The starting design was an antibody Fv modelled against a zinc finger CHC2-type domain-containing protein from Alphaproteobacteria.

Target sequence: MRKIAFDHINRAALSNAPLLLSRWLPDGRRLGHEWTARNPRRADRKPGSFRVNVLSGRWADFATGDRGRDLISLAAYLFTNDDQGEAARRLAEALEVSLYEK

Starting design: VH: EVQLVQSGAEVKKPGSSVKVSCKASGYTFEFYYYSWVRQAPGQGLEWMGEILPTFGKPYYAQKFQGRVTITADESTSTAYMELSSLRSEDTAVYYCARSDVFLIFEWYWGQGTLVTVSS VL: NFMLTQPHSVSESPGKTVTISCTRSSGDIGEGFVQWYQQRPGSAPTTVIYRNTRRASGVPDRFSGSIDSSSNSASLTISGLKTEDEADYYCQSWDIDGPVFVFGGGTKLTVL

Co-folded model of the target and the binder:
Amino acid sequence: MRKIAFDHINRAALSNAPLLLSRWLPDGRRLGHEWTARNPRRADRKPGSFRVNVLSGRWADFATGDRGRDLISLAAYLFTNDDQGEAARRLAEALEVSLYEK
Amino acid sequence: EVQLVQSGAEVKKPGSSVKVSCKASGYTFEFYYYSWVRQAPGQGLEWMGEILPTFGKPYYAQKFQGRVTITADESTSTAYMELSSLRSEDTAVYYCARSDVFLIFEWYWGQGTLVTVSS
Amino acid sequence: NFMLTQPHSVSESPGKTVTISCTRSSGDIGEGFVQWYQQRPGSAPTTVIYRNTRRASGVPDRFSGSIDSSSNSASLTISGLKTEDEADYYCQSWDIDGPVFVFGGGTKLTVL
């Protein structure tokens, strides 16, 4: 049984964070080490409530308390209905890195 | 196979609006970006904006902000672009194109829709 | 935002090799992926290259893409030129700061 290389895929995603976040959260702006945007999953009228740390990949919606520790969890939250394995698989393919640990 | 089929050519008067449709054939319509690109006669390609149907919020190039409305209907797997306050310089072929949300950037193009704006 | 500059036209004989350049005016060509599109007269564009170097489905391996950070540019190279390669070619890249897609001005390839 092969384990998904979550840490490796997250590091590859972080190396591409400005590109990923500009596509995923295009109404956002980088302020220091944070990408600050509206949450696209809800009718968010408060700019800046949704924040992603571009160095760590940690993210939070300060209005709702939704949060995650890495860019895989963010991709899952946004695109794969919280399925982190599927998000990891799609990110590994896009970033051309191995899905599984060696 | 992915196909994008656009509505037919239109002739419009200045000051009116046009709405072009782009029907996707395939699965999971709502999880792809749909971009709109125009090309005036003898000119290059110009990106107008995009929508991700899952989020429902479109994004527009600054030049078109206020005149363009991009929408999607998940029940019919169709993206739409509406351009208002038409001028003669809006005469162009309007293309829709689909791309993946995960950095793949392989675009699949519709056949184009000629919109002619004349008196 | 940046601009992508292409030569207006290039020409070359069948069987030869041509390279079409795409120079980014500011920032780093490596920040966004570069795509290349082929457009024949009266037709929609079709994708030839995506993500700098990847050929789209059905595209012959005589088409190749590259980027060069020292000249801040991308290149489309077509070897073994055929008369059916005569078309307009456009580069495109994502501007992470816009955010928008930017197209080059296009290059008319003539195969003599």

Every structure and binding outcome here came from computation rather than experiment. Binder residues are marked HC (heavy chain) or LC (light chain), unmarked residues belong to the target, and numbering is sequential along each chain.

The Fv sat on a largely helical surface. Target R23 formed a salt bridge with HC E50 and was surrounded by the aromatic HC Y33, HC F105, LC W94 and LC F101. CDR-H3 covered hydrophobic residues including L19, L20, F79 and L91, while CDR-H2 also rested against F79. Further salt bridges reached D27, R90 and E96.

## Variant 1

HC Y to D at position 33, with LC I to V at position 96, came out behind the starting design in predicted affinity. In CDR-H1, aspartate traded tyrosine's packing against R23 and hydrogen bond to its backbone for a salt bridge. In CDR-L3, valine kept L19 but touched P18 instead of S22. Either mutation could have been responsible.

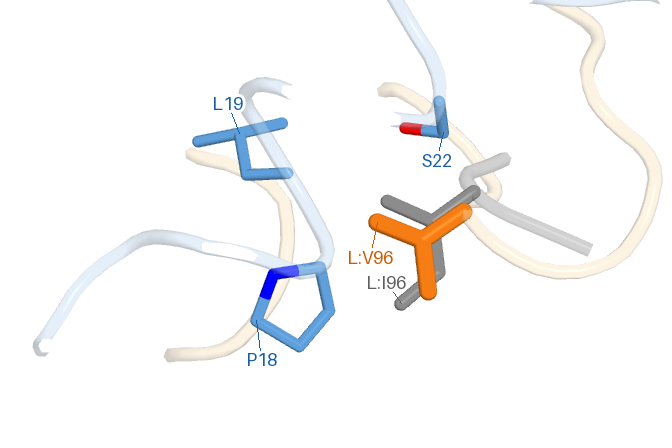
LC I to V at position 96 beside P18, L19 and S22, with the old side chain gray, the new one orange and target residues blue. The close-ups each come from a single predicted structure, whose polar contacts are dashed; a bond that most other predictions lack is treated as absent in the text.

## Variant 2

HC I to Y at position 104 was predicted to leave the Fv less able to bind. This CDR-H3 isoleucine had only grazed E93, whereas tyrosine lay against R23, where another ring may have crowded the existing aromatics.

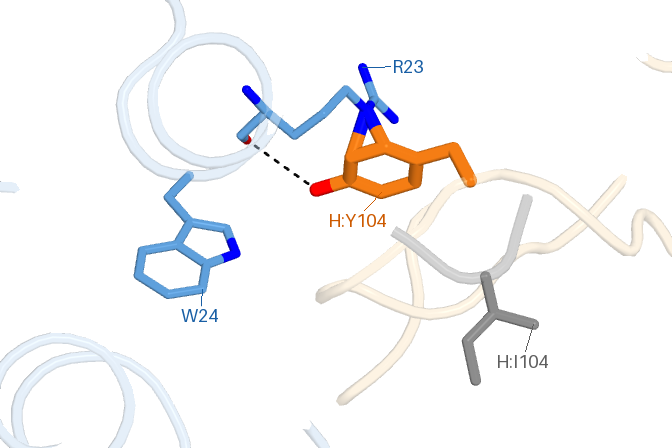
HC I to Y at position 104 near R23 and W24, with the old binder overlaid on the new pose.

## Variant 3

After HC F to L at position 102 and LC R to Y at position 51, computed affinity turned out far lower. The smaller leucine in CDR-H3 retained W24, F79 and R90 but lost A75 and L91. In CDR-L2, tyrosine packed against A94 and kept the hydrogen bond to its backbone, but gave up the E96 salt bridge. Both losses plausibly contributed.

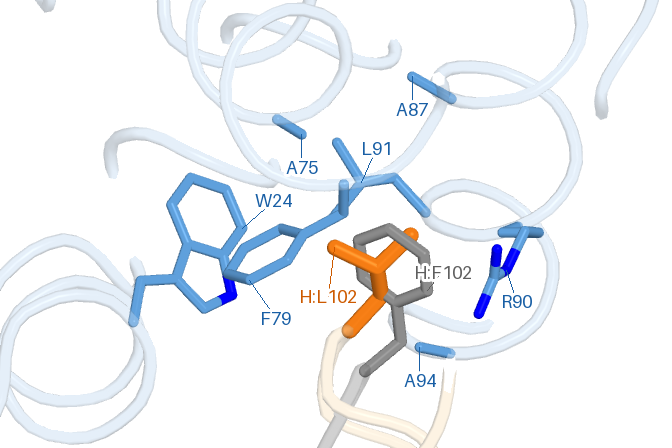
HC F to L at position 102 among W24, A75, F79, R90 and L91.

## Variant 4

LC W to E at position 94 gave a far weaker predicted binder. The CDR-L3 tryptophan had spanned L19, S22 and R23 and hydrogen-bonded to S22. Glutamate could not be placed reliably, so the loss of that broad ring surface was only a likely explanation.

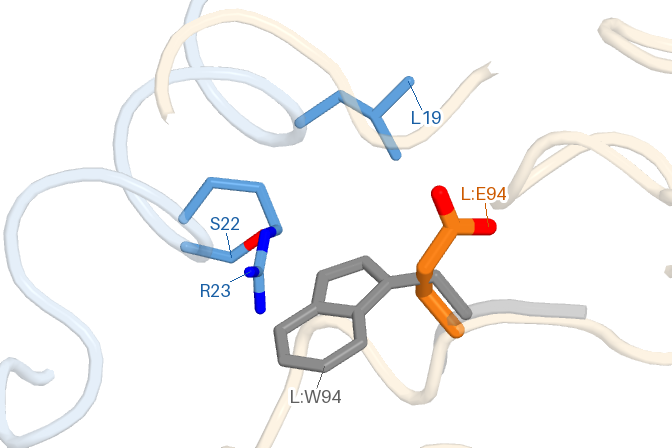
LC W to E at position 94 beside L19, S22 and R23.

## Variant 5

HC Y to T at position 33 left modelled binding about as it was. A hydrogen bond from threonine to R23 replaced tyrosine's contacts, HC V101 gained packing against W24, and HC D100 lost its salt bridge to R90. These changes may have offset one another, and the mutation was not kept.

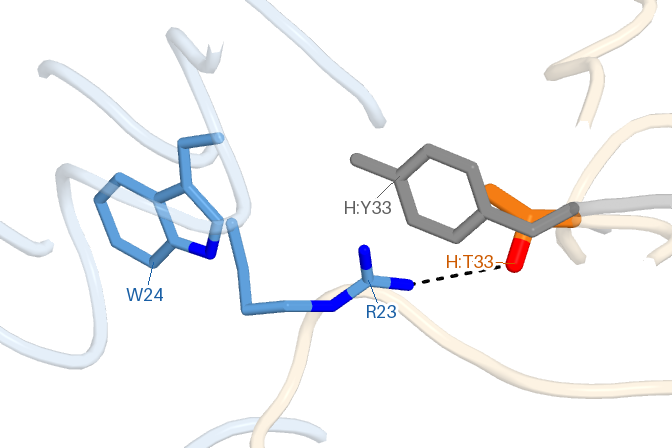
HC Y to T at position 33 beside R23 and W24.

## Variant 6

The predicted outcome of HC T to V at position 54 was an improvement. This CDR-H2 mutation replaced a hydroxyl with a methyl group, but neither residue touched the target consistently, so contacts did not explain the gain. The variant became the current lead.

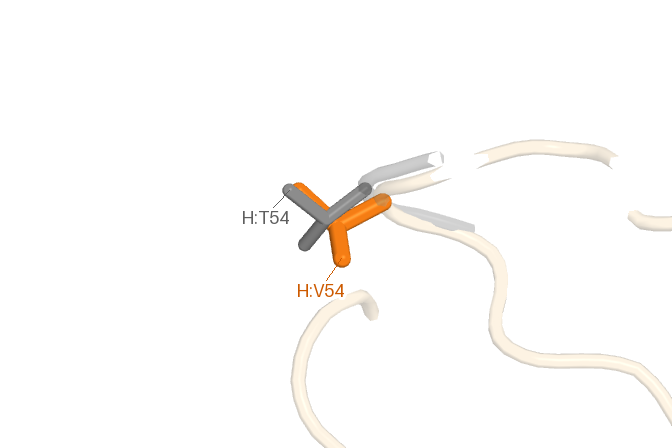
HC T to V at position 54, with no target residue close enough to draw.

## Variant 7

HC F to Q at position 102, with LC F to Y at position 101, fell far behind the current lead in computed affinity. Glutamine hydrogen-bonded to the L91 backbone but lost A75 and F79. The CDR-L3 tyrosine stayed against R23 and added a hydrogen bond to it. A polar amide probably suited the hydrophobic patch poorly, although neither mutation was tested alone.

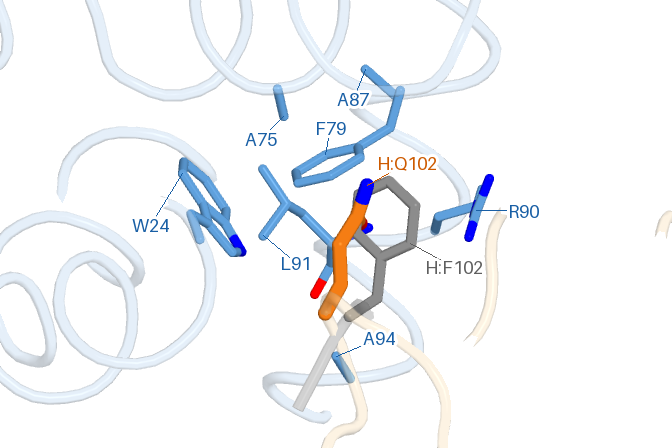
HC F to Q at position 102 among W24, A75, F79, R90 and L91.

## Variant 8

HC I to F at position 104 and HC F to N at position 105 were expected to leave the Fv less able to bind. HC residue 104 moved from A94 to L19 and R23, while HC residue 105 left R23 and merely brushed A94. HC L103 gained A94 and L95, and LC I96 lost L19, suggesting an unfavorable rearrangement around CDR-H3.

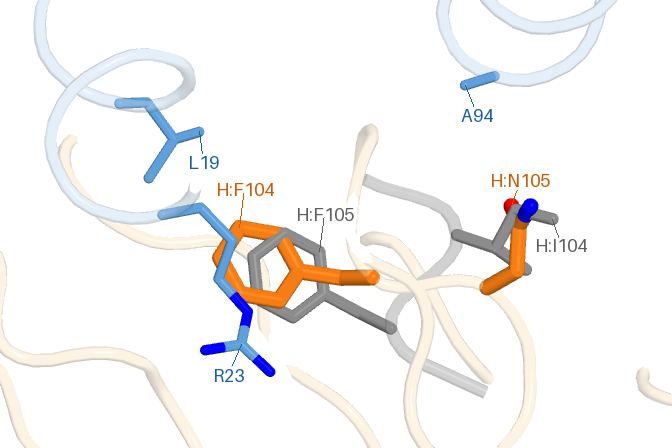
HC I to F at position 104 and F to N at position 105, with L19, R23 and A94.

## Variant 9

Following HC F to N at position 31 and HC I to T at position 104, predicted affinity was higher. The CDR-H1 residue grazed F79 before and after, and threonine preserved isoleucine's packing against A94. HC F102 lost W24 and A75. Both new side chains were smaller and more polar, but the contacts offered no clear explanation. Both mutations joined the current lead.

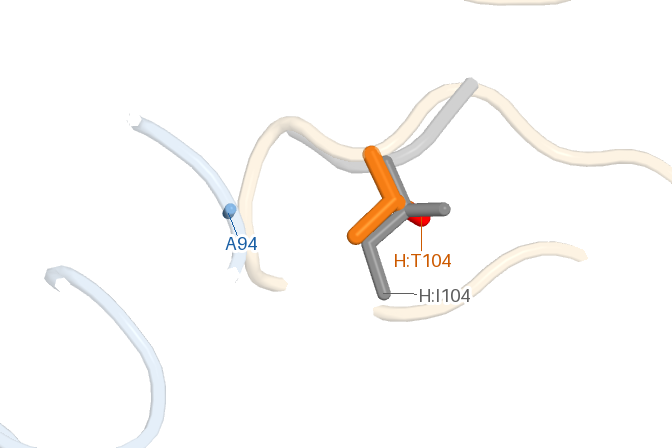
HC I to T at position 104 beside A94.

## Variant 10

HC V to I at position 101 produced a weaker modelled binder than the current lead. This CDR-H3 residue kept its backbone hydrogen bond to W24 and its contact with F79, and HC F102 regained W24. The contacts did not account for the decline, though the extra bulk may have fitted poorly.

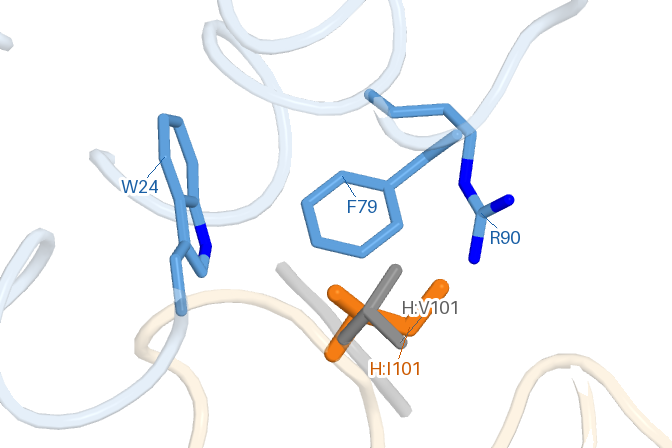
HC V to I at position 101 near W24, F79 and R90.

## Variant 11

HC V to I at position 101, paired with LC E to D at position 31, weakened predicted binding. Isoleucine again preserved valine's contacts, and either acid in CDR-L1 only skimmed L19. HC F102 regained W24 and A75, and LC R51 packed against A94, so added contacts did not guarantee improvement.

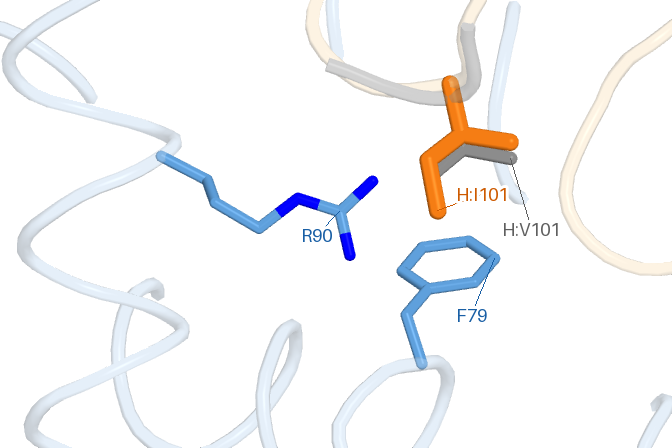
HC V to I at position 101 near F79 and R90.

## Variant 12

HC Y to T at position 33, now made in the current lead, resulted in a loss of predicted affinity. Threonine scarcely reached R23, lacking the hydrogen bond it formed in variant 5, and HC T104 lost A94. Tolerance of this mutation apparently depended on the surrounding sequence.

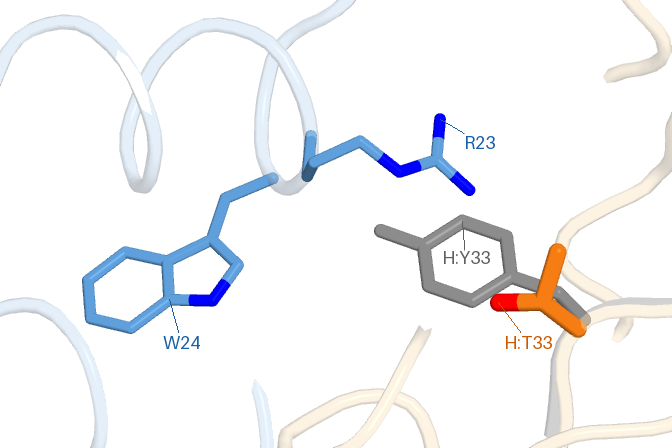
HC Y to T at position 33 with R23 and W24.

## Variant 13

LC W to M at position 94 came out behind the current lead in modelled affinity. Methionine held on to R23 but lost L19 and S22, including the hydrogen bond. A flexible hydrophobic chain seemed unable to replace the broad indole ring.

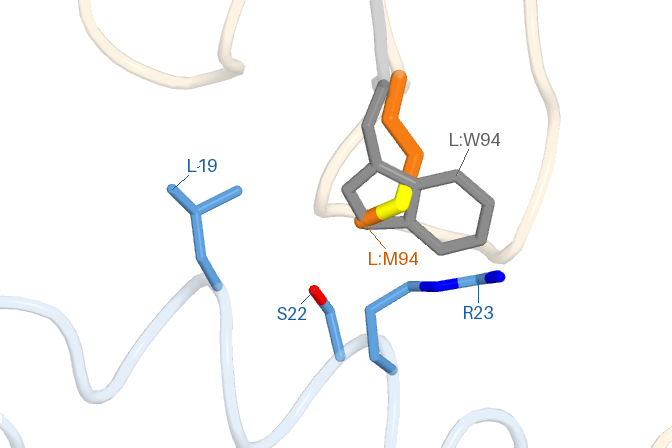
LC W to M at position 94 beside L19, S22 and R23.

## Variant 14

HC S to Q at position 99 was predicted to leave the Fv about as able to bind. The longer CDR-H3 side chain hydrogen-bonded to R23, which serine had hardly reached. The cost of desolvating and ordering glutamine may have cancelled that benefit, and serine was retained.

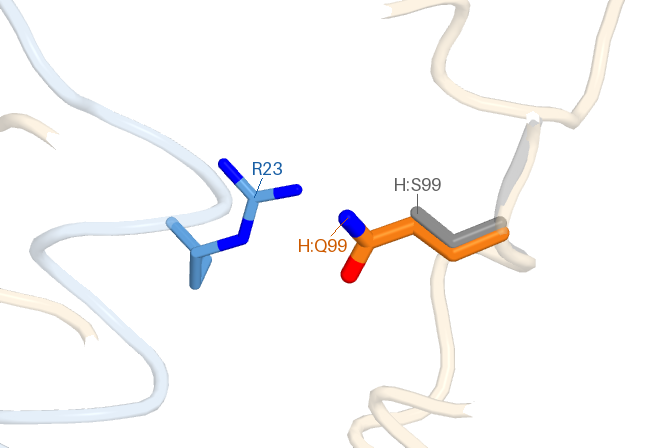
HC S to Q at position 99 beside R23.

## Variant 15

With HC F to D at position 105, computed affinity turned out far lower. Phenylalanine had covered L19 and R23, whereas aspartate made no lasting contact. HC L103 also lost L20, and LC W94 lost L19, suggesting that the ring had supported neighboring packing too.

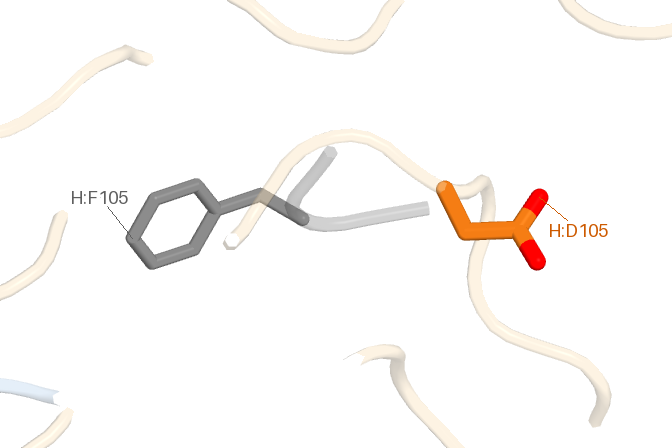
HC F to D at position 105, with the old binder overlaid on the new pose and no target residue close enough to draw.

## Variant 16

HC K to T at position 57 was essentially no different from the current lead in predicted binding. This CDR-H2 mutation removed both a salt bridge to D27 and a positive charge close to R38, so the lost attraction and relieved repulsion may have balanced. It was not carried forward.

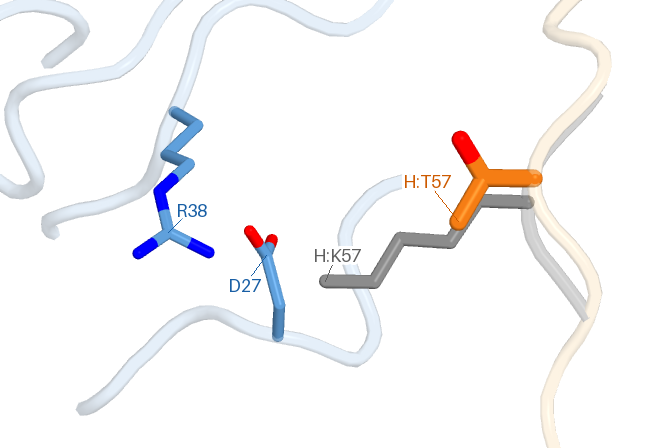
HC K to T at position 57 near D27 and R38.

## Variant 17

HC F to L at position 105, with LC E to I at position 31, weakened modelled binding. Leucine lost the ring's contacts with L19 and R23, while LC residue 31 remained marginally in touch with L19. The missing ring was the likelier cause, though the pairing left this uncertain.

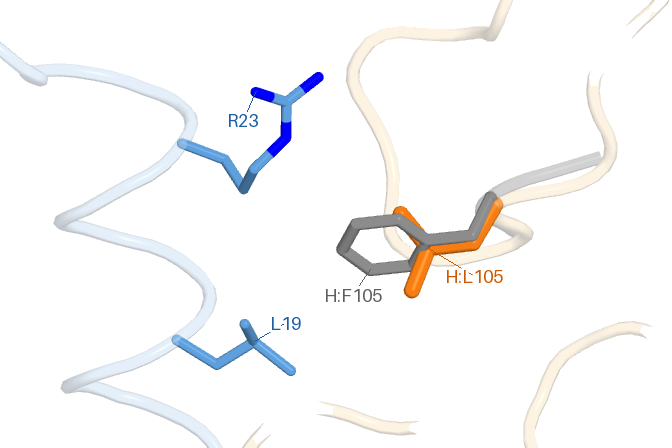
HC F to L at position 105 near L19 and R23.

## Final design and target preferences

Variant 9 was the best design, with predicted binding far better than at the start and a confidently modelled interface. It carried three HC mutations: F to N at position 31, T to V at position 54 and I to T at position 104.

Final design: VH: EVQLVQSGAEVKKPGSSVKVSCKASGYTFENYYYSWVRQAPGQGLEWMGEILPVFGKPYYAQKFQGRVTITADESTSTAYMELSSLRSEDTAVYYCARSDVFLTFEWYWGQGTLVTVSS VL: NFMLTQPHSVSESPGKTVTISCTRSSGDIGEGFVQWYQQRPGSAPTTVIYRNTRRASGVPDRFSGSIDSSSNSASLTISGLKTEDEADYYCQSWDIDGPVFVFGGGTKLTVL

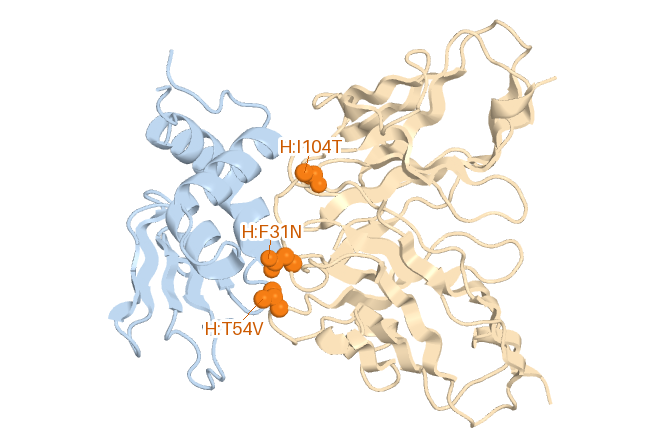
The final complex, with the target pale blue, the binder pale orange and side chains that differ from the start shown as orange spheres.

The predictions favored aromatic side chains around target L19, S22 and R23, especially LC W94 and HC F105 and, in the final background, HC Y33. They also favored a large hydrophobic ring, HC F102, against F79, R90 and L91, although it was only replaced alongside other mutations. HC L52, HC F55 and HC L103 supplied further packing, and salt bridges joined HC E50 to R23, HC D100 to R90, and LC R51 and LC R54 to E96. None of these was tested alone.

The predicted gains came from positions with little target contact: valine at HC 54, and asparagine at HC 31 together with threonine at HC 104. The predictions disfavored extra bulk at HC 101 or HC 104 and, above all, exchanging the central rings for acidic side chains, despite the nearby positive charge of R23.